# Fitting a minibinder to a DUF3718 domain

How do you grip a surface where oily side chains lie next to charges and exposed backbone? That was the chemical problem posed by this site on a DUF3718 domain-containing protein from Gammaproteobacteria. Covering a nonpolar patch is generally rewarding, but a polar group stripped of its water needs a new partner.

Here is the target sequence: MNIPKNRAARNLLLVAATCSLLMACNSSTQDEQLAWINDWDSFARYEQKMEMLNNCFKQANVRSMSEEMSAKQQRTFNSCELNSIVEIAEDEGIYLDAELLQANIIQL

And here is the starting design, a 63-residue minibinder: MPKEKARALARMQLEQFREVMKSAGEPAGYKNYKKYMIKLIKKAVPGVSEEEIEEIFNELESE

Structure prediction before any mutation:
Amino acid sequence: MNIPKNRAARNLLLVAATCSLLMACNSSTQDEQLAWINDWDSFARYEQKMEMLNNCFKQANVRSMSEEMSAKQQRTFNSCELNSIVEIAEDEGIYLDAELLQANIIQL
Amino acid sequence: MPKEKARALARMQLEQFREVMKSAGEPAGYKNYKKYMIKLIKKAVPGVSEEEIEEIFNELESE
Repeated sequence: MNIPKNRAARNLLLVAATCSLLMACNSSTQDEQLAWINDWDSFARYEQKMEMLNNCFKQANVRSMSEEMSAKQQRTFNSCELNSIVEIAEDEGIYLDAELLQANIIQL
Repeated sequence: MPKEKARALARMQLEQFREVMKSAGEPAGYKNYKKYMIKLIKKAVPGVSEEEIEEIFNELESE
């Protein structure tokens, strides 16, 4: 392993290693994440999912009999949705990578 | 039969949604939840399009 001699490059390498260790402390395997995501994308958890969706409708200010979200409402809703899913998974001990989640999760 | 499986799932989801509506009052509109349910059914029954699933919901809503 070639360790850079200049201080800035070495410090950047140390920061990258530290970040990797922190992620390893709170990590789930890809198989565990996909299994969790597939369970979320199933018909299990119906009441939990409906509660989360309703909360995100409220956060996106979708409160009327109107059924269509504006582009801004949709962006707010989807952000709330992803954050909520990550939080629910973490409460169950599953740590979801953002890219893997977005590639596999079914969103409204 | 993929369409018949999709219909069974759609019926179950519609009944489930109606029960939530009774318990939670009037949440954000049914059409938003329907969009989500269509995606879930499409994943569960790959031989059926979203358009076909939406039509199934339309039929069930008329019952």

The binder met the site with two helices and the loop between them. In each trial, a script mutated the best binder so far, which we'll call the template. Every structure and outcome was computed, and none was checked by experiment.

## 1. Lys39Ile

We began on the binder's second helix with Lys39Ile. The lysine rested against the target's Ile106 and hydrogen-bonded to the backbone of its Gln107.

The modelled interface deteriorated sharply, and the binder could no longer be placed reliably. Isoleucine's side chain cannot donate a hydrogen bond, which may have been the trouble.

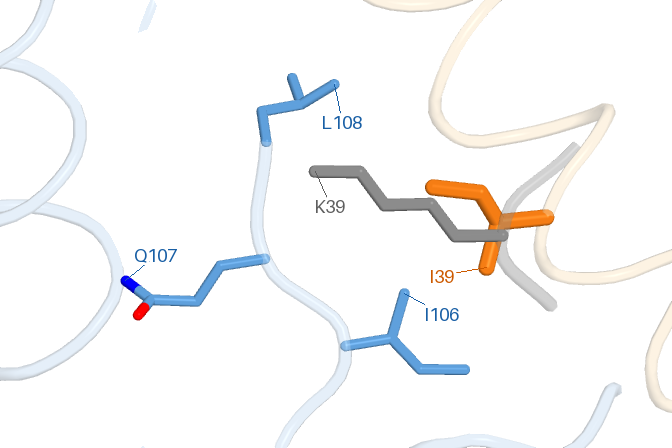
Lys39Ile is shown near target residues Ile106, Gln107 and Leu108, with the old side chain grey, the new one orange and the target blue. Only one of the repeated predictions is pictured each time, with dashes for its possible hydrogen bonds; the text follows the consensus of the predictions, so the two can differ.

## 2. Gln13Met, Phe17Leu and Tyr36Arg

Gln13Met and Phe17Leu, on the first helix, came with Tyr36Arg on the second. Gln13 touched the target's Phe43, while Phe17 met its Met50 and made a backbone hydrogen bond to its Tyr46. Tyr36 lay against the target's Leu53, Ile106 and Leu108.

Together they caused a large deterioration in the modelled interface, leaving no trustworthy binding arrangement. Putting a charge among aliphatic side chains was a plausible cause, but no mutation could be singled out.

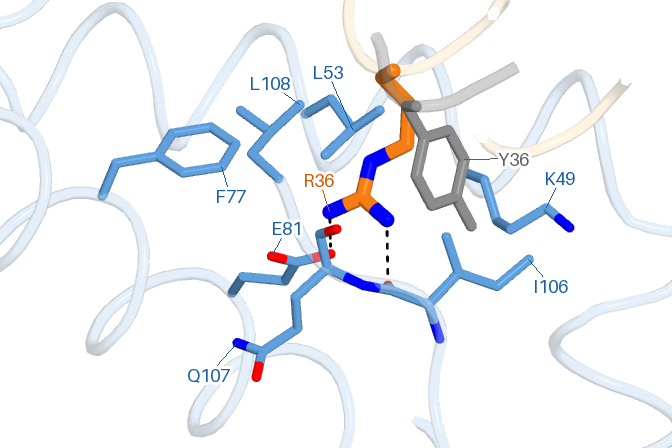
Tyr36Arg is shown with target residues including Lys49, Leu53, Ile106 and Leu108.

## 3. Lys39Phe

Lys39Phe offered an aromatic ring in place of the lysine that touched the target's Ile106 and bonded to its Gln107 backbone.

The modelled interface deteriorated severely, and the binder's position became uncertain. Two differently shaped hydrophobes had now fared alike, suggesting that lysine's polar tip mattered. We still had the starting design as our template.

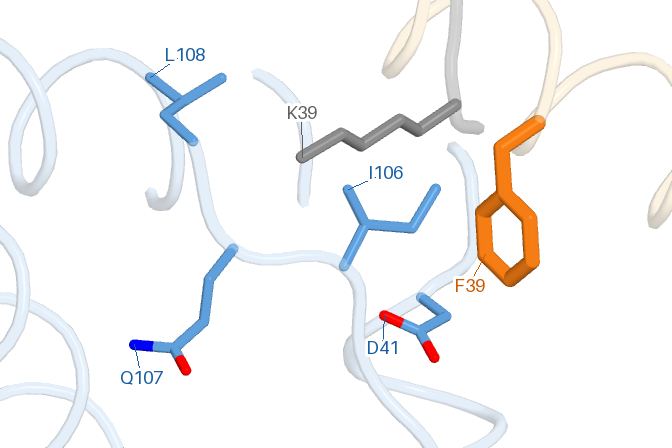
Lys39Phe is shown beside target residues Asp41, Ile106, Gln107 and Leu108.

## 4. Ala44Phe

Further along the second helix, Ala44Phe enlarged a small side chain that touched the target's Phe43.

The modelled interface improved, and this became the template. The new ring kept the same partner, probably covering more of it than a methyl group could. Elsewhere, the binder's Pro27 reached the target's Asn54 and Lys58, while the binder's Phe17 lost its contacts.

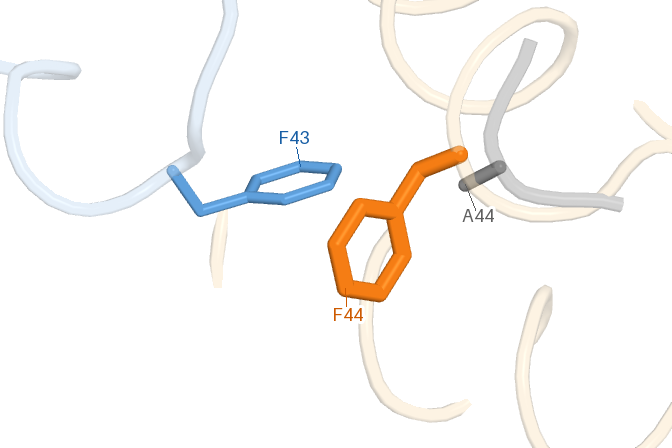
Ala44Phe is shown next to the target's Phe43.

## 5. Val20Tyr, Gly29Pro and Asn32Leu

Val20Tyr replaced a first-helix valine touching the target's Glu47 and Met50. Gly29Pro changed a loop residue that only grazed the target's Arg63 and Ser64, and Asn32Leu changed a second-helix residue against its Phe57.

The set improved the modelled interface, and all three entered the template. Tyr20 lay against the target's Met50 and Asn54, hydrogen-bonding to the latter. Pro29 met the target's Phe57, Val62 and Ser64, and Leu32 its Phe57, Glu67 and Glu68. Fuller coverage and a stiffer loop could both have helped, though the credit could not be divided here.

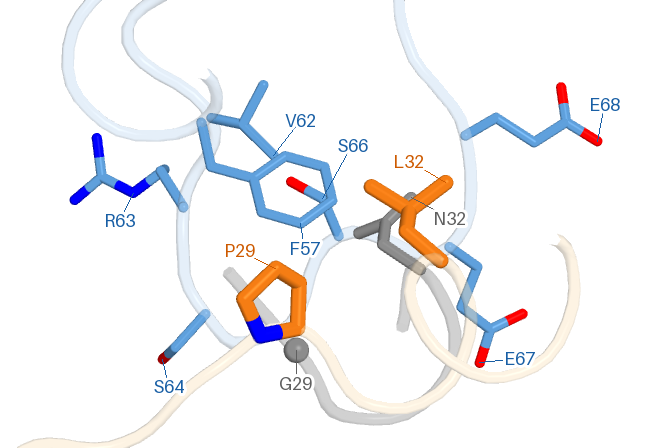
Asn32Leu and Gly29Pro are shown with target residues including Phe57, Val62, Ser64, Glu67 and Glu68.

## 6. Lys39Asp

Lys39Asp reversed the charge of the residue lying along the target's Ile106 and bonding to its Gln107 backbone.

Here the modelled interface deteriorated. Aspartate scarcely reached the target's Ile106, and the bond was gone. So polarity alone seemed insufficient: what isoleucine, phenylalanine and aspartate all lacked was a long, flexible chain ending in a positively charged donor.

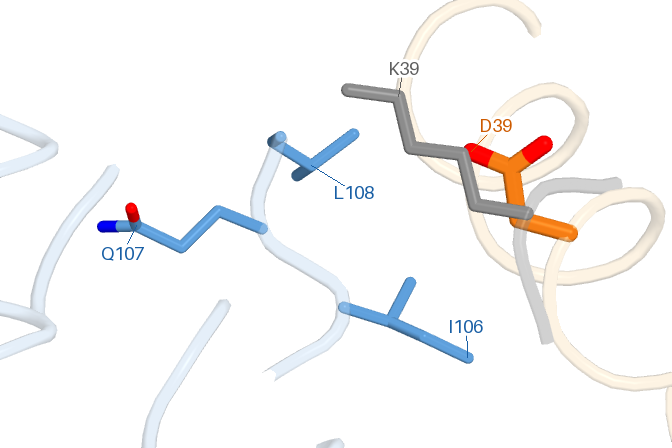
Lys39Asp is shown near target residues Ile106, Gln107 and Leu108.

## 7. Gln13Lys

Gln13Lys added a charge to the first helix, where glutamine touched the target's Phe43 and made a backbone hydrogen bond to its Tyr46.

The result was a deterioration of the modelled interface. Lysine still met the target's Phe43, but the bond to its Tyr46 disappeared, as did bonds from the binder's Phe17, Glu26 and Tyr33. Perhaps a charge here disturbed how the helix sat.

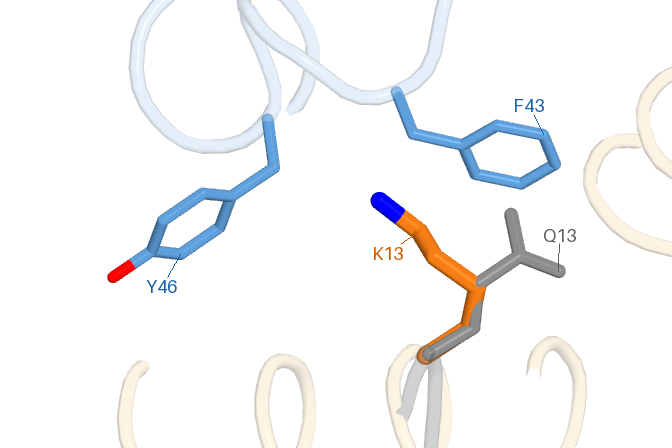
Gln13Lys is shown with the target's Phe43 and Tyr46.

## 8. Glu26Ala, Leu32Gln and Leu40His

Glu26Ala removed a loop carboxylate that hydrogen-bonded to the target's Asn54 and formed a salt bridge with its Lys58. On the second helix, Leu32Gln replaced a contact with the target's Phe57, Glu67 and Glu68, and Leu40His one with its Asp41 and Phe43.

With this combination, the modelled interface deteriorated. Ala26 had no lasting partner. Gln32 bonded to the target's Glu67 backbone, and His40 to its Asp41 backbone and Lys49. The lost salt bridge may have outweighed these new bonds, but that mutation was never tested alone.

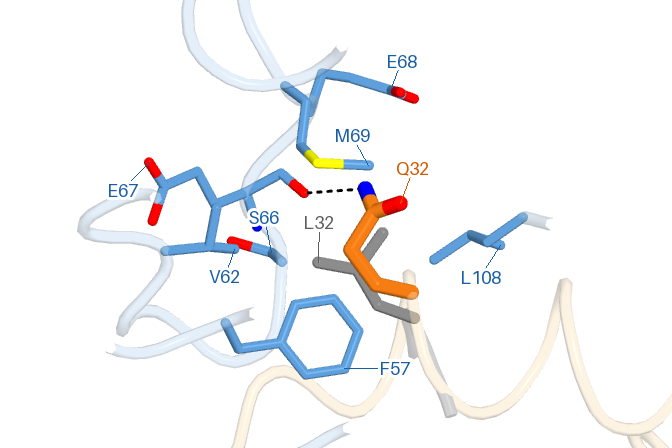
Leu32Gln is shown with target residues including Phe57, Glu67, Glu68 and Met69.

## 9. Lys43Ala

Lys43Ala trimmed a second-helix lysine that hydrogen-bonded to the target's Asn38, made a salt bridge with its Asp41 and touched its Ile106.

The modelled interface was essentially unchanged, and the template stayed. Alanine merely brushed the target's Ile106. Possibly water competed so well for those polar groups that pairing them had earned little.

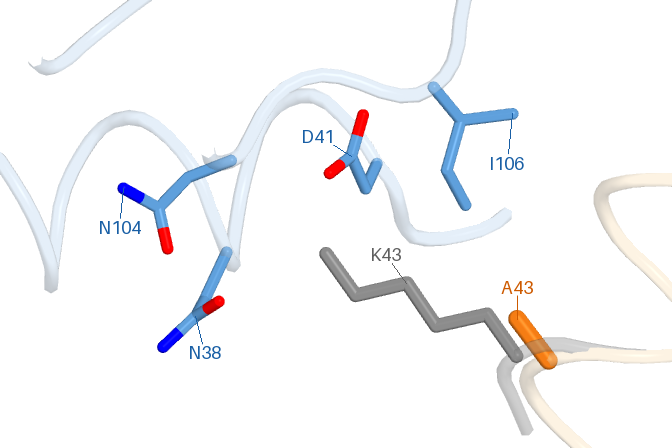
Lys43Ala is shown near target residues Asn38, Asp41, Asn104 and Ile106.

## 10. Leu40Gln

Leu40Gln put an amide on the second helix, where leucine lay against the target's Asp41 and Phe43.

This improved the modelled interface, and Gln40 joined the template. It hydrogen-bonded to the backbone of the target's Asp41 and Ser42 while touching its Phe43 and Ile106. The likely advantage was that glutamine satisfied exposed backbone groups and still provided packing. Histidine had also reached this backbone, but its companion mutations obscured its effect.

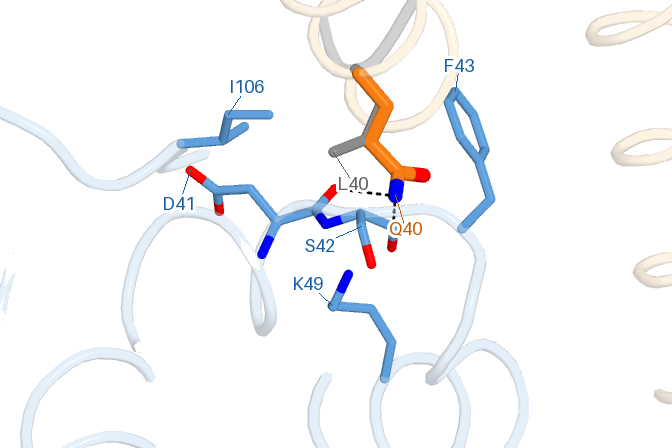
Leu40Gln is shown among target residues Asp41, Ser42, Phe43, Lys49 and Ile106.

## 11. Tyr33Ile

Tyr33Ile removed a second-helix ring that contacted the target's Met50, Leu53 and Phe57, along with a hydrogen bond to its Asn54 backbone.

We saw no real change in the modelled interface and kept tyrosine. Isoleucine retained only the contacts with the target's Met50 and Phe57, so the others were apparently dispensable.

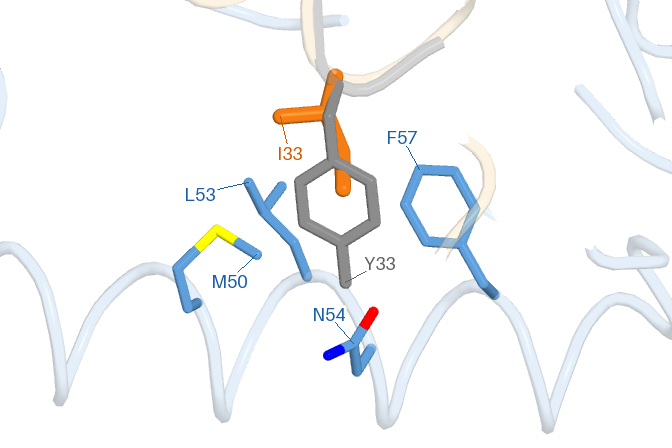
Tyr33Ile is shown facing target residues Met50, Leu53, Asn54 and Phe57.

## 12. Lys5Leu

Early in the first helix, Lys5Leu changed a residue with no persistent target contact.

The modelled interface held steady, as did the template. Leucine found no partner either, presumably because the position was too far from the target.

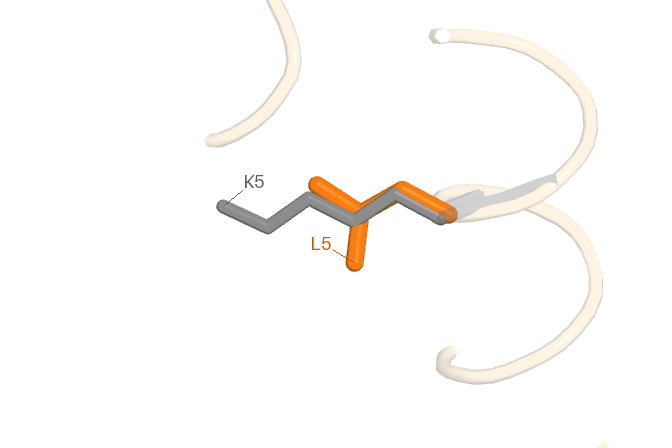
Lys5Leu is shown with no target residue close enough to be drawn.

## 13. Phe44Ile

Phe44Ile exchanged the ring for a branched aliphatic group. By now, that ring touched the target's Asn38, Asp41, Ser42 and Phe43.

The exchange made the modelled interface deteriorate. Isoleucine only skimmed the target's Asp41, and the binder's Gln40 lost its bonds to the target backbone. Since phenylalanine had also outperformed alanine, reach and a flat face probably mattered beyond simple hydrophobicity.

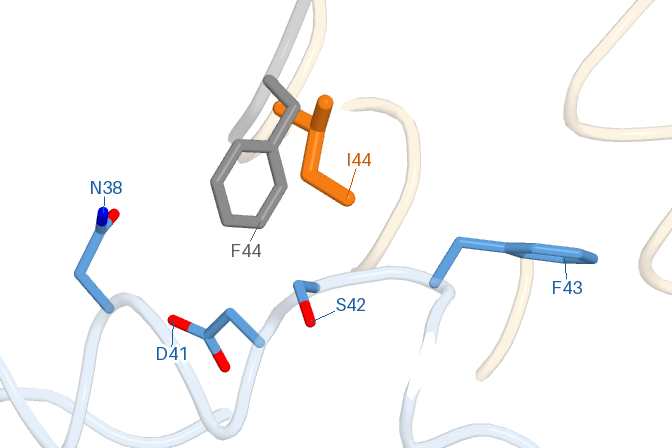
Phe44Ile is shown with target residues Asn38, Asp41, Ser42 and Phe43.

## 14. Gln13Trp

Gln13Trp placed a large ring where glutamine touched the target's Phe43.

The modelled interface stayed about level, so glutamine remained. Tryptophan met the target's Phe43 and Tyr46, but losses elsewhere, including the bond from the binder's Gln40 to the target's Ser42, may have offset that. The position seemed to accept neutral bulk more readily than lysine's charge.

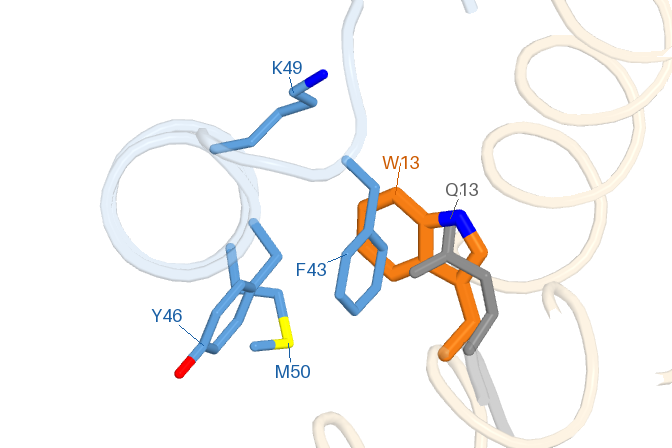
Gln13Trp is shown beside target residues Phe43, Tyr46, Lys49 and Met50.

## 15. Tyr33Ser

Tyr33Ser left just a small hydroxyl-bearing side chain where tyrosine had met the target's Met50, Leu53, Phe57 and Asn54 backbone.

No clear shift in the modelled interface followed, and the template stood. Serine made only glancing contact with the target's Met50 and Phe57. The contacts did not explain why so much packing could be spared.

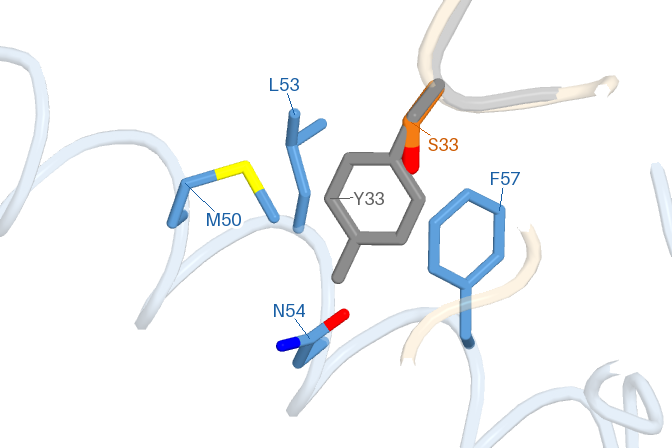
Tyr33Ser is shown opposite target residues Met50, Leu53, Asn54 and Phe57.

## 16. Gln16Lys

Gln16Lys introduced a charge at a first-helix position resting on the target's Tyr46.

It left the modelled interface much as before and was not adopted. Lysine kept the same contact, probably because either side chain could lay its methylene groups against the ring.

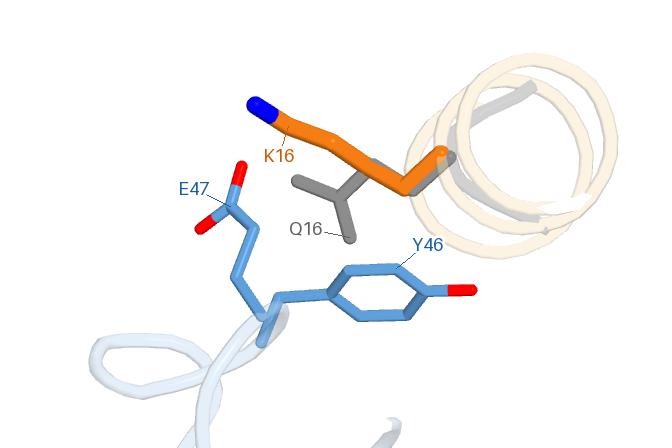
Gln16Lys is shown near the target's Tyr46 and Glu47.

## 17. Leu32Phe

Leu32Phe enlarged the side chain lying against the target's Phe57, Glu67 and Glu68.

The modelled interface neither improved nor deteriorated appreciably, and leucine stayed. Phenylalanine reached further, to the target's Val62, Ser66 and Met69. However, the binder's Pro29 lost the target's Phe57 and the binder's Glu26 lost its salt bridge, so gains and losses may have cancelled.

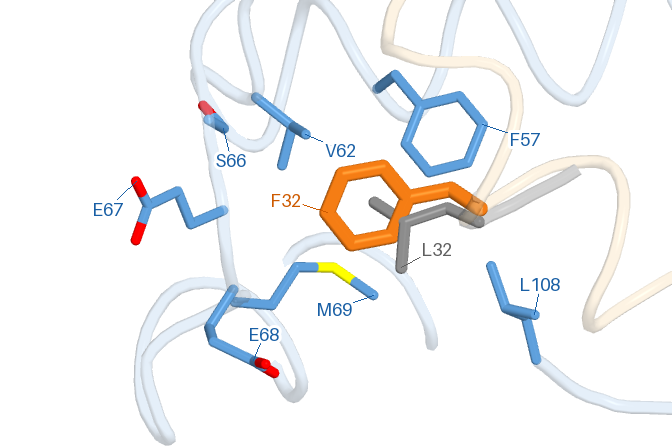
Leu32Phe is shown with target residues including Phe57, Val62, Ser66, Glu68 and Met69.

## 18. Tyr20Leu

Tyr20Leu shortened the first-helix residue that spanned the target's Met50 and Asn54.

On its own, this mutation made the modelled interface deteriorate. Leucine touched only the target's Met50. Valine had not reached the target's Asn54 either, suggesting that tyrosine's value lay in extending to that polar neighbour.

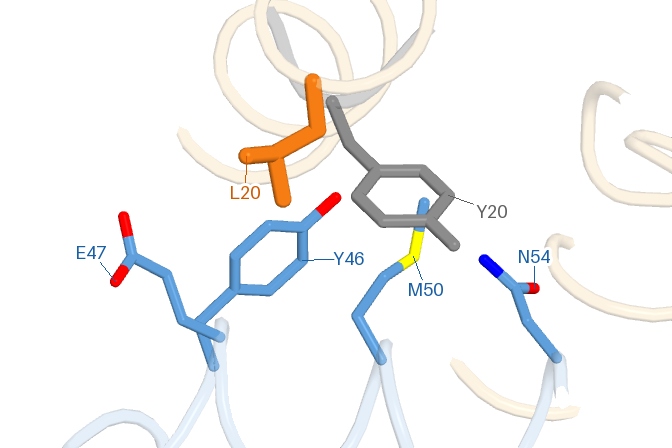
Tyr20Leu is shown with target residues Tyr46, Glu47, Met50 and Asn54.

## 19. Gln16Lys, Pro27Glu and Tyr33Ser

Gln16Lys and Tyr33Ser returned alongside the loop mutation Pro27Glu. Gln16 touched the target's Tyr46, Pro27 its Ser64, and Tyr33 its Met50, Leu53, Phe57 and Asn54 backbone.

The modelled interface remained comparable, and none was carried forward. Lys16 kept its partner, Glu27 hydrogen-bonded to the target's Ser64, and Ser33 made little contact. Two of these mutations had been neutral alone, so the loop probably tolerated glutamate too.

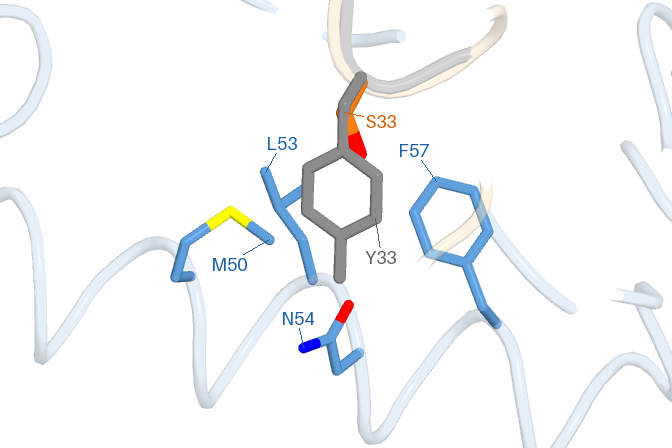
Tyr33Ser, from this combination, is shown with target residues Met50, Leu53, Asn54 and Phe57.

## What this target wanted

The best design came from trial 10 and carried Val20Tyr, Gly29Pro, Asn32Leu, Leu40Gln and Ala44Phe. Its modelled interface was confidently predicted and greatly improved over the start.

Here is its sequence: MPKEKARALARMQLEQFREYMKSAGEPAPYKLYKKYMIKQIKKFVPGVSEEEIEEIFNELESE

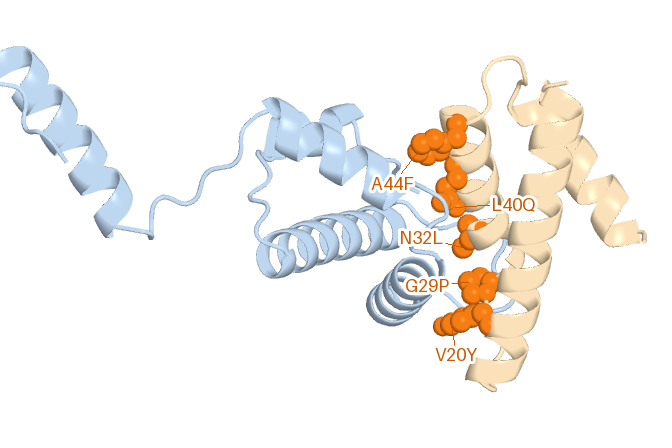
The whole final complex is shown with the target pale blue, the binder pale orange and the side chains that differ from the start as orange spheres.

So what should we take away? The predictions favoured a binder that combined packing with well-placed polar groups. On the second helix, they favoured lysine at 39 to reach the target's Gln107 backbone, glutamine at 40 for its Asp41 and Ser42 backbone, and phenylalanine at 44 beside its Phe43. On the first, they favoured tyrosine at 20, spanning the target's Met50 and Asn54.

The binder's Pro29 and Leu32 covered the target's Phe57, but were gained only as part of a group. The case for keeping the binder's Phe17, Glu26 and Tyr36 likewise rested on combined mutations. Binder positions 5, 16, 33 and 43 tolerated the substitutions tried, and extra aromatic bulk at 13 or 32 brought no predicted gain.

Above all, the predictions argued against a hydrophobe at binder position 39. They also disfavoured aspartate there, lysine at 13, and smaller aliphatic side chains in place of the rings at 20 and 44.